Q: What is the target, and where does the binder sit?

A: It is a type III needle complex assembly protein from Enterobacterales. The site spans two helical stretches, where hydrophobic side chains lie among lysines and arginines.

Q: Here is the target sequence: MSLLNNIVVLLNRCEMHQRRCDIAVFQIKQKEQKLDKKLEEIELKRKHLKTLLYLQKPEGKMNKTGLYAIQRRLAIVRRQLTELNLKEVPIQEKKMEYQKEKEKVMQERQYWLRKSDKYHHWQKVQKKLRRMAQLKQEETEMEEIITCKKK

And the starting minibinder, 77 residues long: DDYERFFRILFRRDDDDDDSDDDEEAAYRMRRLLDKISAAFNRLKKSDDDDDDEQEEIEDKIDDLLEELYEILFEAQ

The two are predicted to dock like this:
């Protein structure tokens, strides 16, 4: 088997590995999108709770019972904001993990791309060697023709 | 097959340039290298498509052998 045909096998394998990396990146992006949706939901809830904090301001005439009820509702809202912040932390941590995993896959893809470039360079080298061998053979055949004519 | 023919054509000595001991050793090393490359590609073709570790090992060996071939062809070793 010729080395040119065998190098095509290596190039096809490089392409296969690049496609596997592309699929992995796509899957990681889908997981990131799910986390982004959860973060959006948390942010909407946070905005709603902050609006509730602002709207709990005392109205003009309030007795002690009304003021105590406002303070109790404010404490509940502040606790819910704290719970949202605690929920957000592991989501942000997981998103950072996916970003690192995606980076690793992209570096792997770059490795296969560099190998593919190396094999393409090798194909160019061998095409040049084939051309040089062909020219040398044609030169030898021409010399034989000239020798026959001098007879 | 093609590479052996290309090698013989490209490195065919015209005439009297004889460091024959060095040339014979270089030719022996080239033949042995081409045999190793051919054997490694045959191993890759026979390997289990699902055994990524085996295929990676064989590919790494092929890469090393191709690098050695490049050095012989273009660095005048």
């Amino acid at each position: 088997m010729s080395l040119l045909n065998n190098i095509v096998v290596l190039l096809n394998r490089c392409e296969m590995h690049q496609r596997r990396c592309d699929i992995a990146v796509f899957q990681i992006k889908q997981k990131e999108q799910k986390l982004d949706k959860k973060l959006e939901e948390i942010e909407l809830k946070r905005k709603h709770l902050k609006t509730l904090l602002y709207l709990q301001k005392p109205e003009g005439k309030m007795n002690k019972t009304g003021l105590y009820a406002i303070q109790r509702r404010l404490a509940i809202v502040r606790r819910q904001l704290t719970e949202l912040n605690l929920k957000e932390v592991p989501i942000q941590e997981k998103k950072m993990e996916y970003q690192k995993e995606k980076e690793k896959v992209m570096q792997e893809r770059q490795y296969w791309l560099r190998k593919s470039d190396k094999y393409h360079h090798w194909q160019k080298v061998q095409k040049k060697l084939r051309r040089m061998a062909q020219l040398k053979q044609e030169e030898t055949e021409m010399e034989e023709i000239i020798t026959c004519k001098k007879k | 097959d093609d590479y052996e023919r290309f090698f013989r054509i490209l490195f065919r000595r015209d005439d009297d340039d004889d460091d024959s001991d060095d040339d014979e050793e270089a030719a022996y090393r080239m033949r042995r290298l081409l045999d190793k490359i051919s054997a490694a590609f045959n191993r890759l073709k026979k390997s289990d498509d699902d055994d990524d570790d085996e295929q990676e090992e064989i590919e790494d060996k092929i890469d090393d052998l191709l690098e050695e071939l490049y050095e012989i062809l273009f660095e005048a070793q």

How are changes to the binder judged?

A: All structures and binding outcomes come from computer prediction, not laboratory measurement. Each variant is compared with the baseline, the best design so far.

Q: What does E59F do in the binder's third helix?

A: E59 forms a salt bridge with target R13. With phenylalanine, predicted affinity increases, and this becomes the baseline. The ring meets target L10, R13, W112 and Y119, suggesting that covering this largely hydrophobic patch outweighs the charge pair.

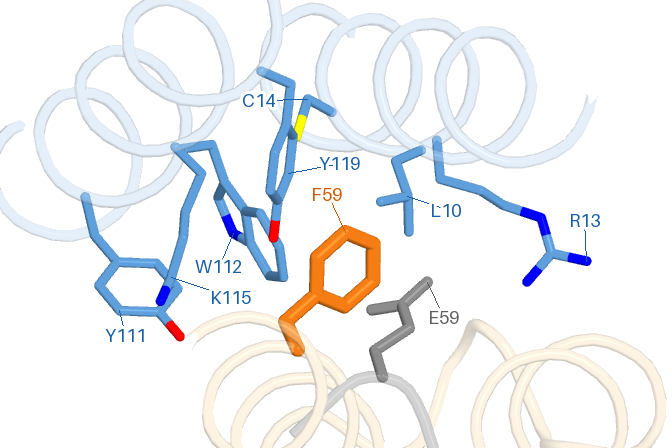
E59F, with the old side chain gray, the new orange, and target residues including L10, R13, W112 and Y119 blue. Only one of the repeated predictions is pictured each time, with dashes for its possible hydrogen bonds; the description keeps to bonds found in a majority of the models.

Q: What about Y3Q with F41A?

A: Y3 touches target L3, Q126 and L129; F41 touches target L3, N6 and L10. Predicted affinity is about unchanged, so the baseline stays. Q3 reaches only target S2 and A41 only N6, though new contacts elsewhere may compensate.

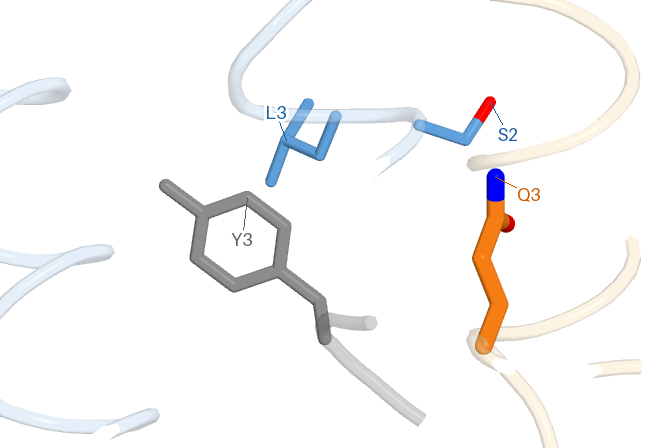
Y3Q near target S2 and L3, with the old binder overlaid on the new pose.

Q: And L10Y with F59T?

A: Binder L10 rests against target M132 and A133, while F59 covers the hydrophobic patch. The pair is predicted to weaken binding. Y10 hydrogen-bonds to the target's M132 backbone, but T59 retains only target R13, so uncovering the patch may be the cost.

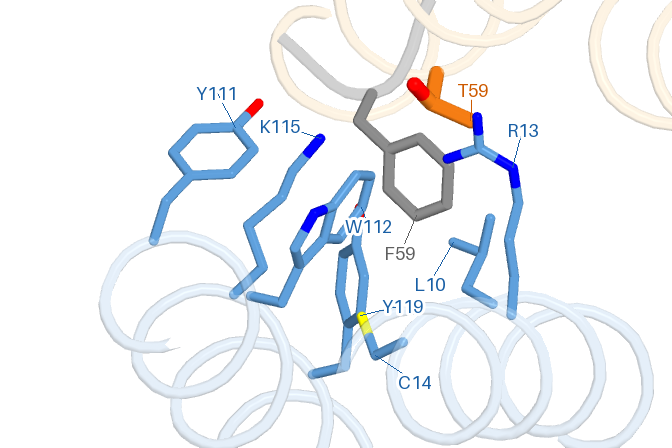
F59T beside target L10, R13, W112 and Y119.

Q: How do F41T and D63L fare?

A: F41 lies against the target's first helix; D63 forms salt bridges with target K115 and K118 and hydrogen-bonds to Y119. Predicted affinity decreases sharply, and no reliable binding arrangement emerges. Losing that polar network is a plausible cause, though neither change is isolated.

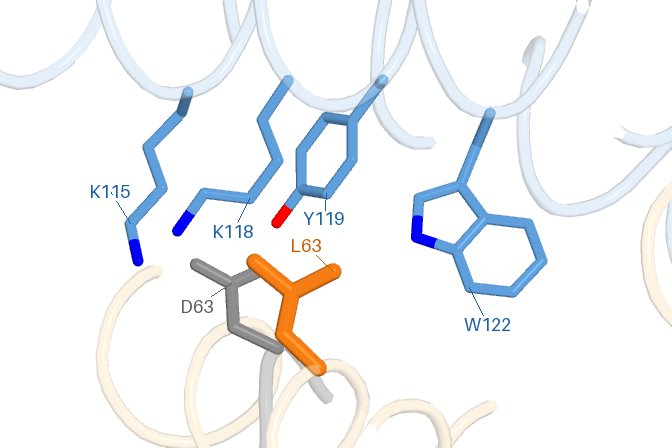
D63L superimposed on the earlier pose, near target K115, K118 and Y119.

Q: What happens with F59Y and L66F?

A: F59 occupies its patch, and L66 touches target Y119 and W122. The combination is computed to be unfavorable. The binder sits differently: F66 adds target L3 and L10, while Y59 leaves W112 and Y119, perhaps because the extra bulk fits poorly.

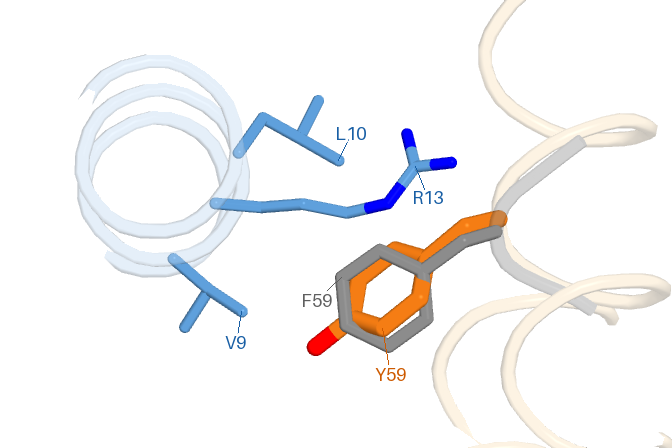
F59Y near target V9, L10 and R13, with the old binder overlaid on the new pose.

Q: And F59Y with Y3W?

A: These replace the ring on the patch and the tyrosine against target L3, Q126 and L129. The variant is expected to reduce affinity greatly. W3 adds target W122 and V125, while Y59 loses R13; the contacts do not explain so large a drop.

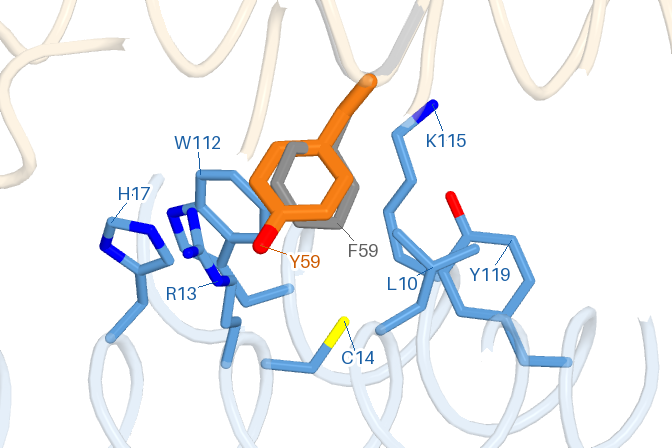
F59Y among target L10, R13, W112 and Y119.

Q: What about F6Q with D63A?

A: F6 lies against target L129, R130 and A133; D63 pairs with the target lysines. This is predicted to weaken binding severely, leaving no dependable pose. Lost hydrophobic contact, lost salt bridges or both could be responsible.

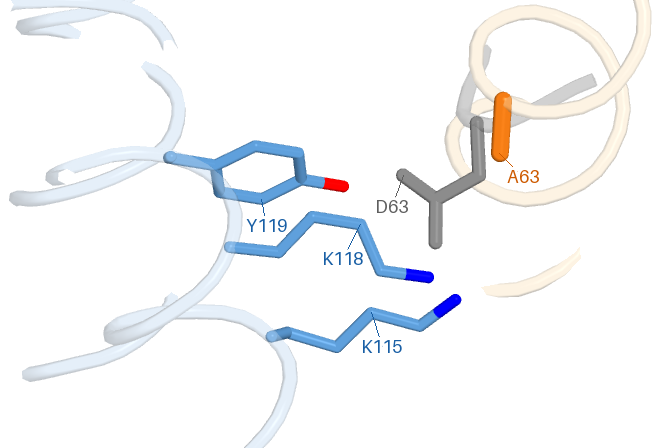
D63A superimposed on the earlier pose, near target K115, K118 and Y119.

Q: What does D63P do alone?

A: It replaces the same partner of target K115, K118 and Y119, and is computed to be highly unfavorable. The binder cannot be placed reliably. Position 63 appears important, though proline may distort the helix as well as remove the charge.

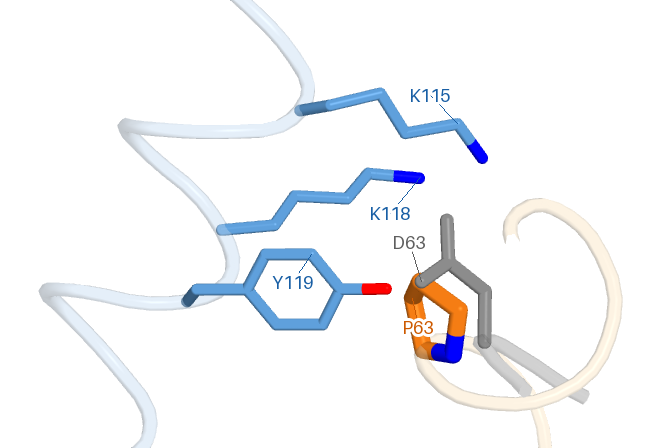
D63P beside target K115, K118 and Y119.

Q: And D14S, in a binder loop?

A: D14 has no lasting target contact. Predicted affinity holds about level, and the baseline stays. Serine makes no stable contact either, which probably explains the indifference.

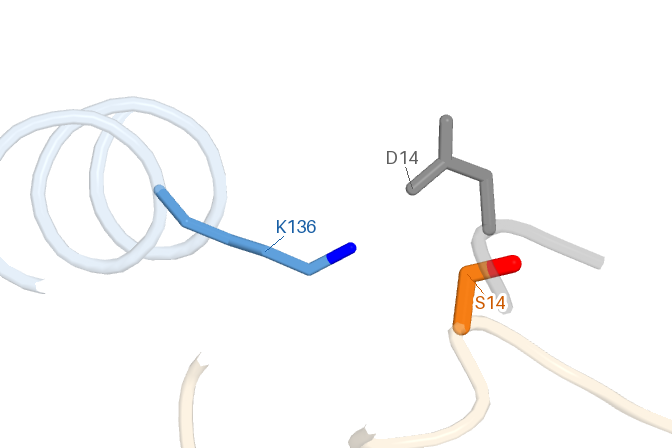
D14S with target K136.

Q: How about F41W with F59Y?

A: Both phenylalanines touch target L10, with F59 also reaching W112 and Y119. Predicted binding is similar, so neither change is kept. In a shifted pose, W41 gains target V9 and Y59 loses both aromatics; a new salt bridge from binder E67 to target K118 may compensate.

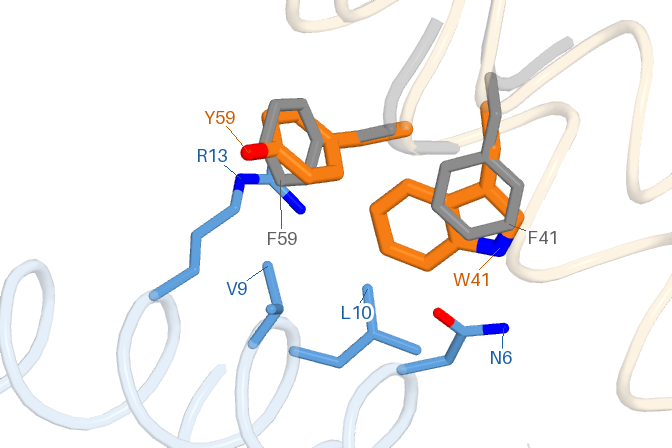
F41W and F59Y near target N6, V9, L10 and R13, with the old binder overlaid on the new pose.

Q: And D14T with F59I?

A: D14 lacks a steady partner, while F59 covers the patch. The pair is computed to be roughly neutral and is not retained. T14 stays unengaged, and I59 touches target L10, W112 and K115, suggesting that a nonaromatic hydrophobic residue can also serve.

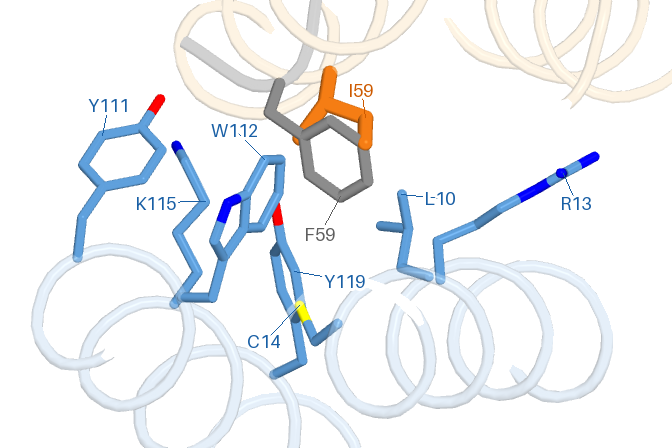
F59I among target L10, W112 and K115.

Q: What follows from R12K with L66D?

A: Binder R12 only grazes target K136, Q137 and T140; L66 sits against target Y119 and W122. Predicted affinity decreases steeply, with no trustworthy pose. The likelier cause is aspartate, whose charge is costly to bury against aromatic rings.

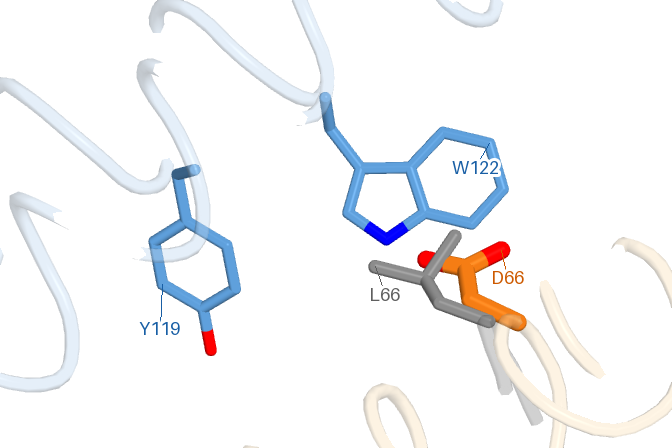
L66D superimposed on the earlier pose, near target Y119 and W122.

Q: What about Q55G?

A: Q55 hydrogen-bonds to target H17 and touches W112. The change is expected to reduce affinity. Glycine maintains neither contact and may also loosen the binder's third helix.

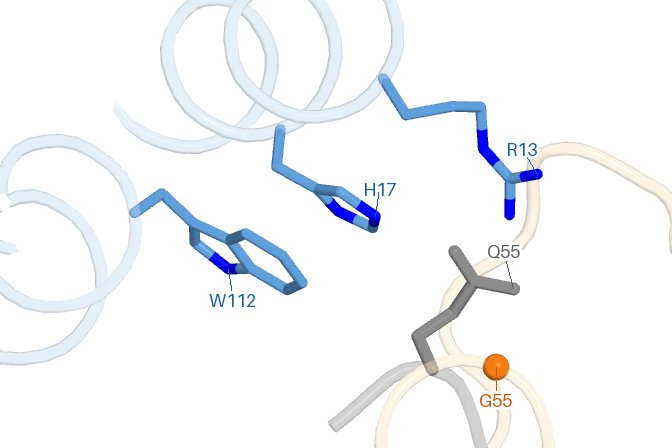
Q55G beside target R13, H17 and W112.

Q: And L44F, in the second helix?

A: L44 has a backbone hydrogen bond with target R13. Phenylalanine is predicted to weaken binding. It contacts target V9 and R13, but binder D49 loses its hold on target R13, M16 and R20, so the ring may disturb neighboring interactions.

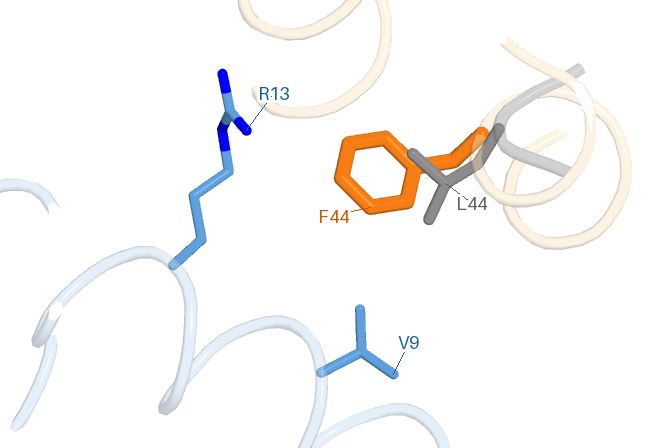
L44F near target V9 and R13, with the old binder overlaid on the new pose.

Q: What do F41M and L66M do?

A: F41 touches target L3, N6 and L10; L66 touches target Y119 and W122. Together the changes are expected to enhance affinity, and both enter the baseline. M41 meets target N6, V9 and L10, and M66 meets target L3, I7 and W122. Flexible hydrophobic chains may fit this surface better, though neither can be credited alone.

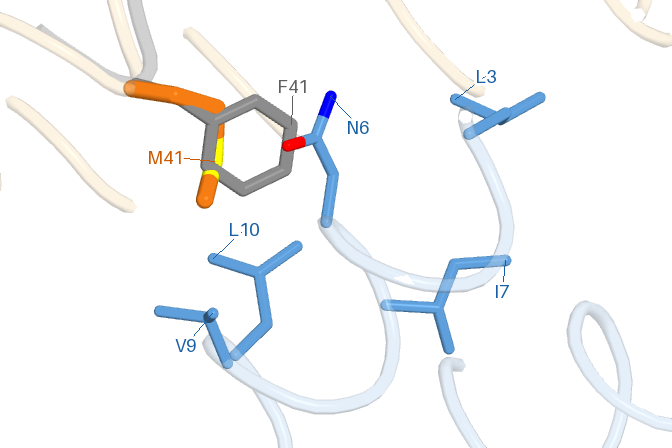
F41M among target L3, N6, V9 and L10.

Q: How does Y3V with F59T fare?

A: Y3 still touches target L3, Q126 and L129, and F59 the patch. Predicted affinity decreases. The binder shifts, putting V3 against target V125, K128 and L129. T59 hydrogen-bonds to target K115 but loses L10, R13 and Y119, perhaps being too small and polar to span the patch.

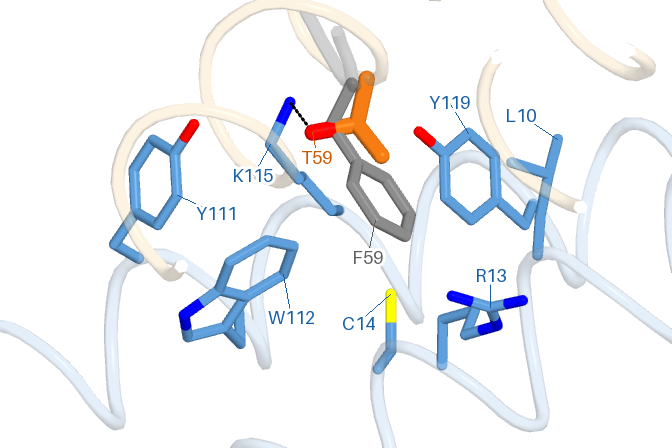
F59T beside target L10, W112, K115 and Y119.

Q: And F11N with I62Q?

A: F11 has no persistent target contact, while I62 rests on target L10. The variant is computed to be unfavorable. The pose shifts, N11 remains unengaged, and Q62 only brushes target N6, V9 and L10. A polar amide probably suits this spot poorly.

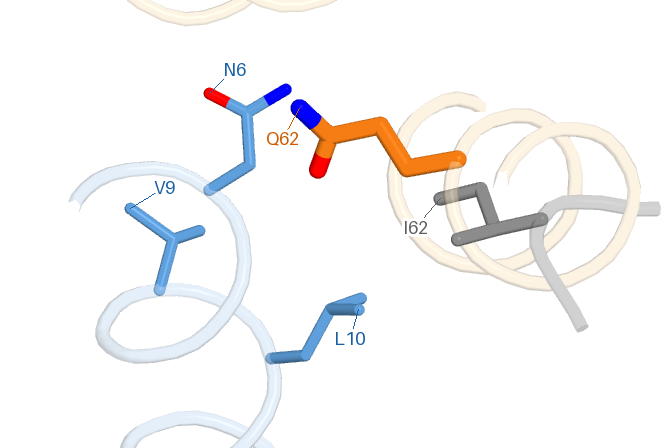
I62Q near target N6, V9 and L10.

Q: What about Y3V with D52F?

A: Y3 contacts target L3, Q126 and L129; D52 sits near target E108, another negative charge. The pair is predicted to strengthen binding and joins the baseline. V3 keeps only target L3, while F52 lies against target E108, Y111 and W112. Trading repulsion for aromatic contact plausibly helps, but D52F is not isolated.

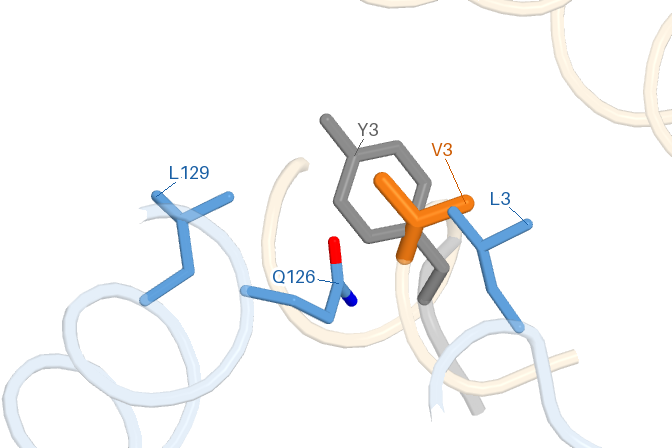
Y3V beside target L3, Q126 and L129.

Q: Which design is best overall?

A: The one carrying Y3V, F41M, D52F, E59F and L66M. Its predicted affinity increases greatly over the start, and its interface is modelled with confidence.

Its sequence is: DDVERFFRILFRRDDDDDDSDDDEEAAYRMRRLLDKISAAMNRLKKSDDDDFDEQEEIFDKIDDLMEELYEILFEAQ

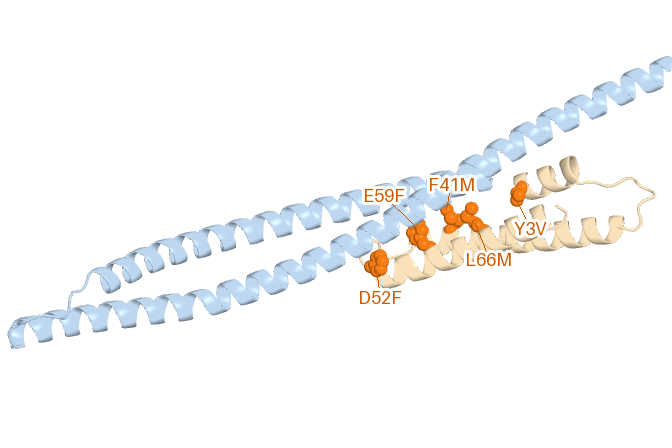
The final complex, with the target pale blue, the binder pale orange and changed side chains as orange spheres.

Q: What does this target want from a binder?

A: The predictions favor a hydrophobic center, supplied largely by the binder's third helix. Position 59 suits phenylalanine, or apparently isoleucine, between target L10 and W112. Binder I62 and methionines at 41 and 66 cover the target's first helix and W122, while phenylalanine at 52 meets target Y111 and W112. Binder F6 and L10 extend the interface around target A133.

Around that center, they favor matched polar groups: aspartate at 63 for target K115, K118 and Y119, and glutamine at 55 for target H17. Binder positions 3, 14 and 41 appear more tolerant.

They disfavor glycine at 55, phenylalanine at 44, glutamate at 59 and proline at 63. Less certainly, since the evidence comes from paired changes, they also argue against negative charge at 52 or 66, threonine or tyrosine at 59, glutamine at 6 or 62, and nonpolar residues at 63.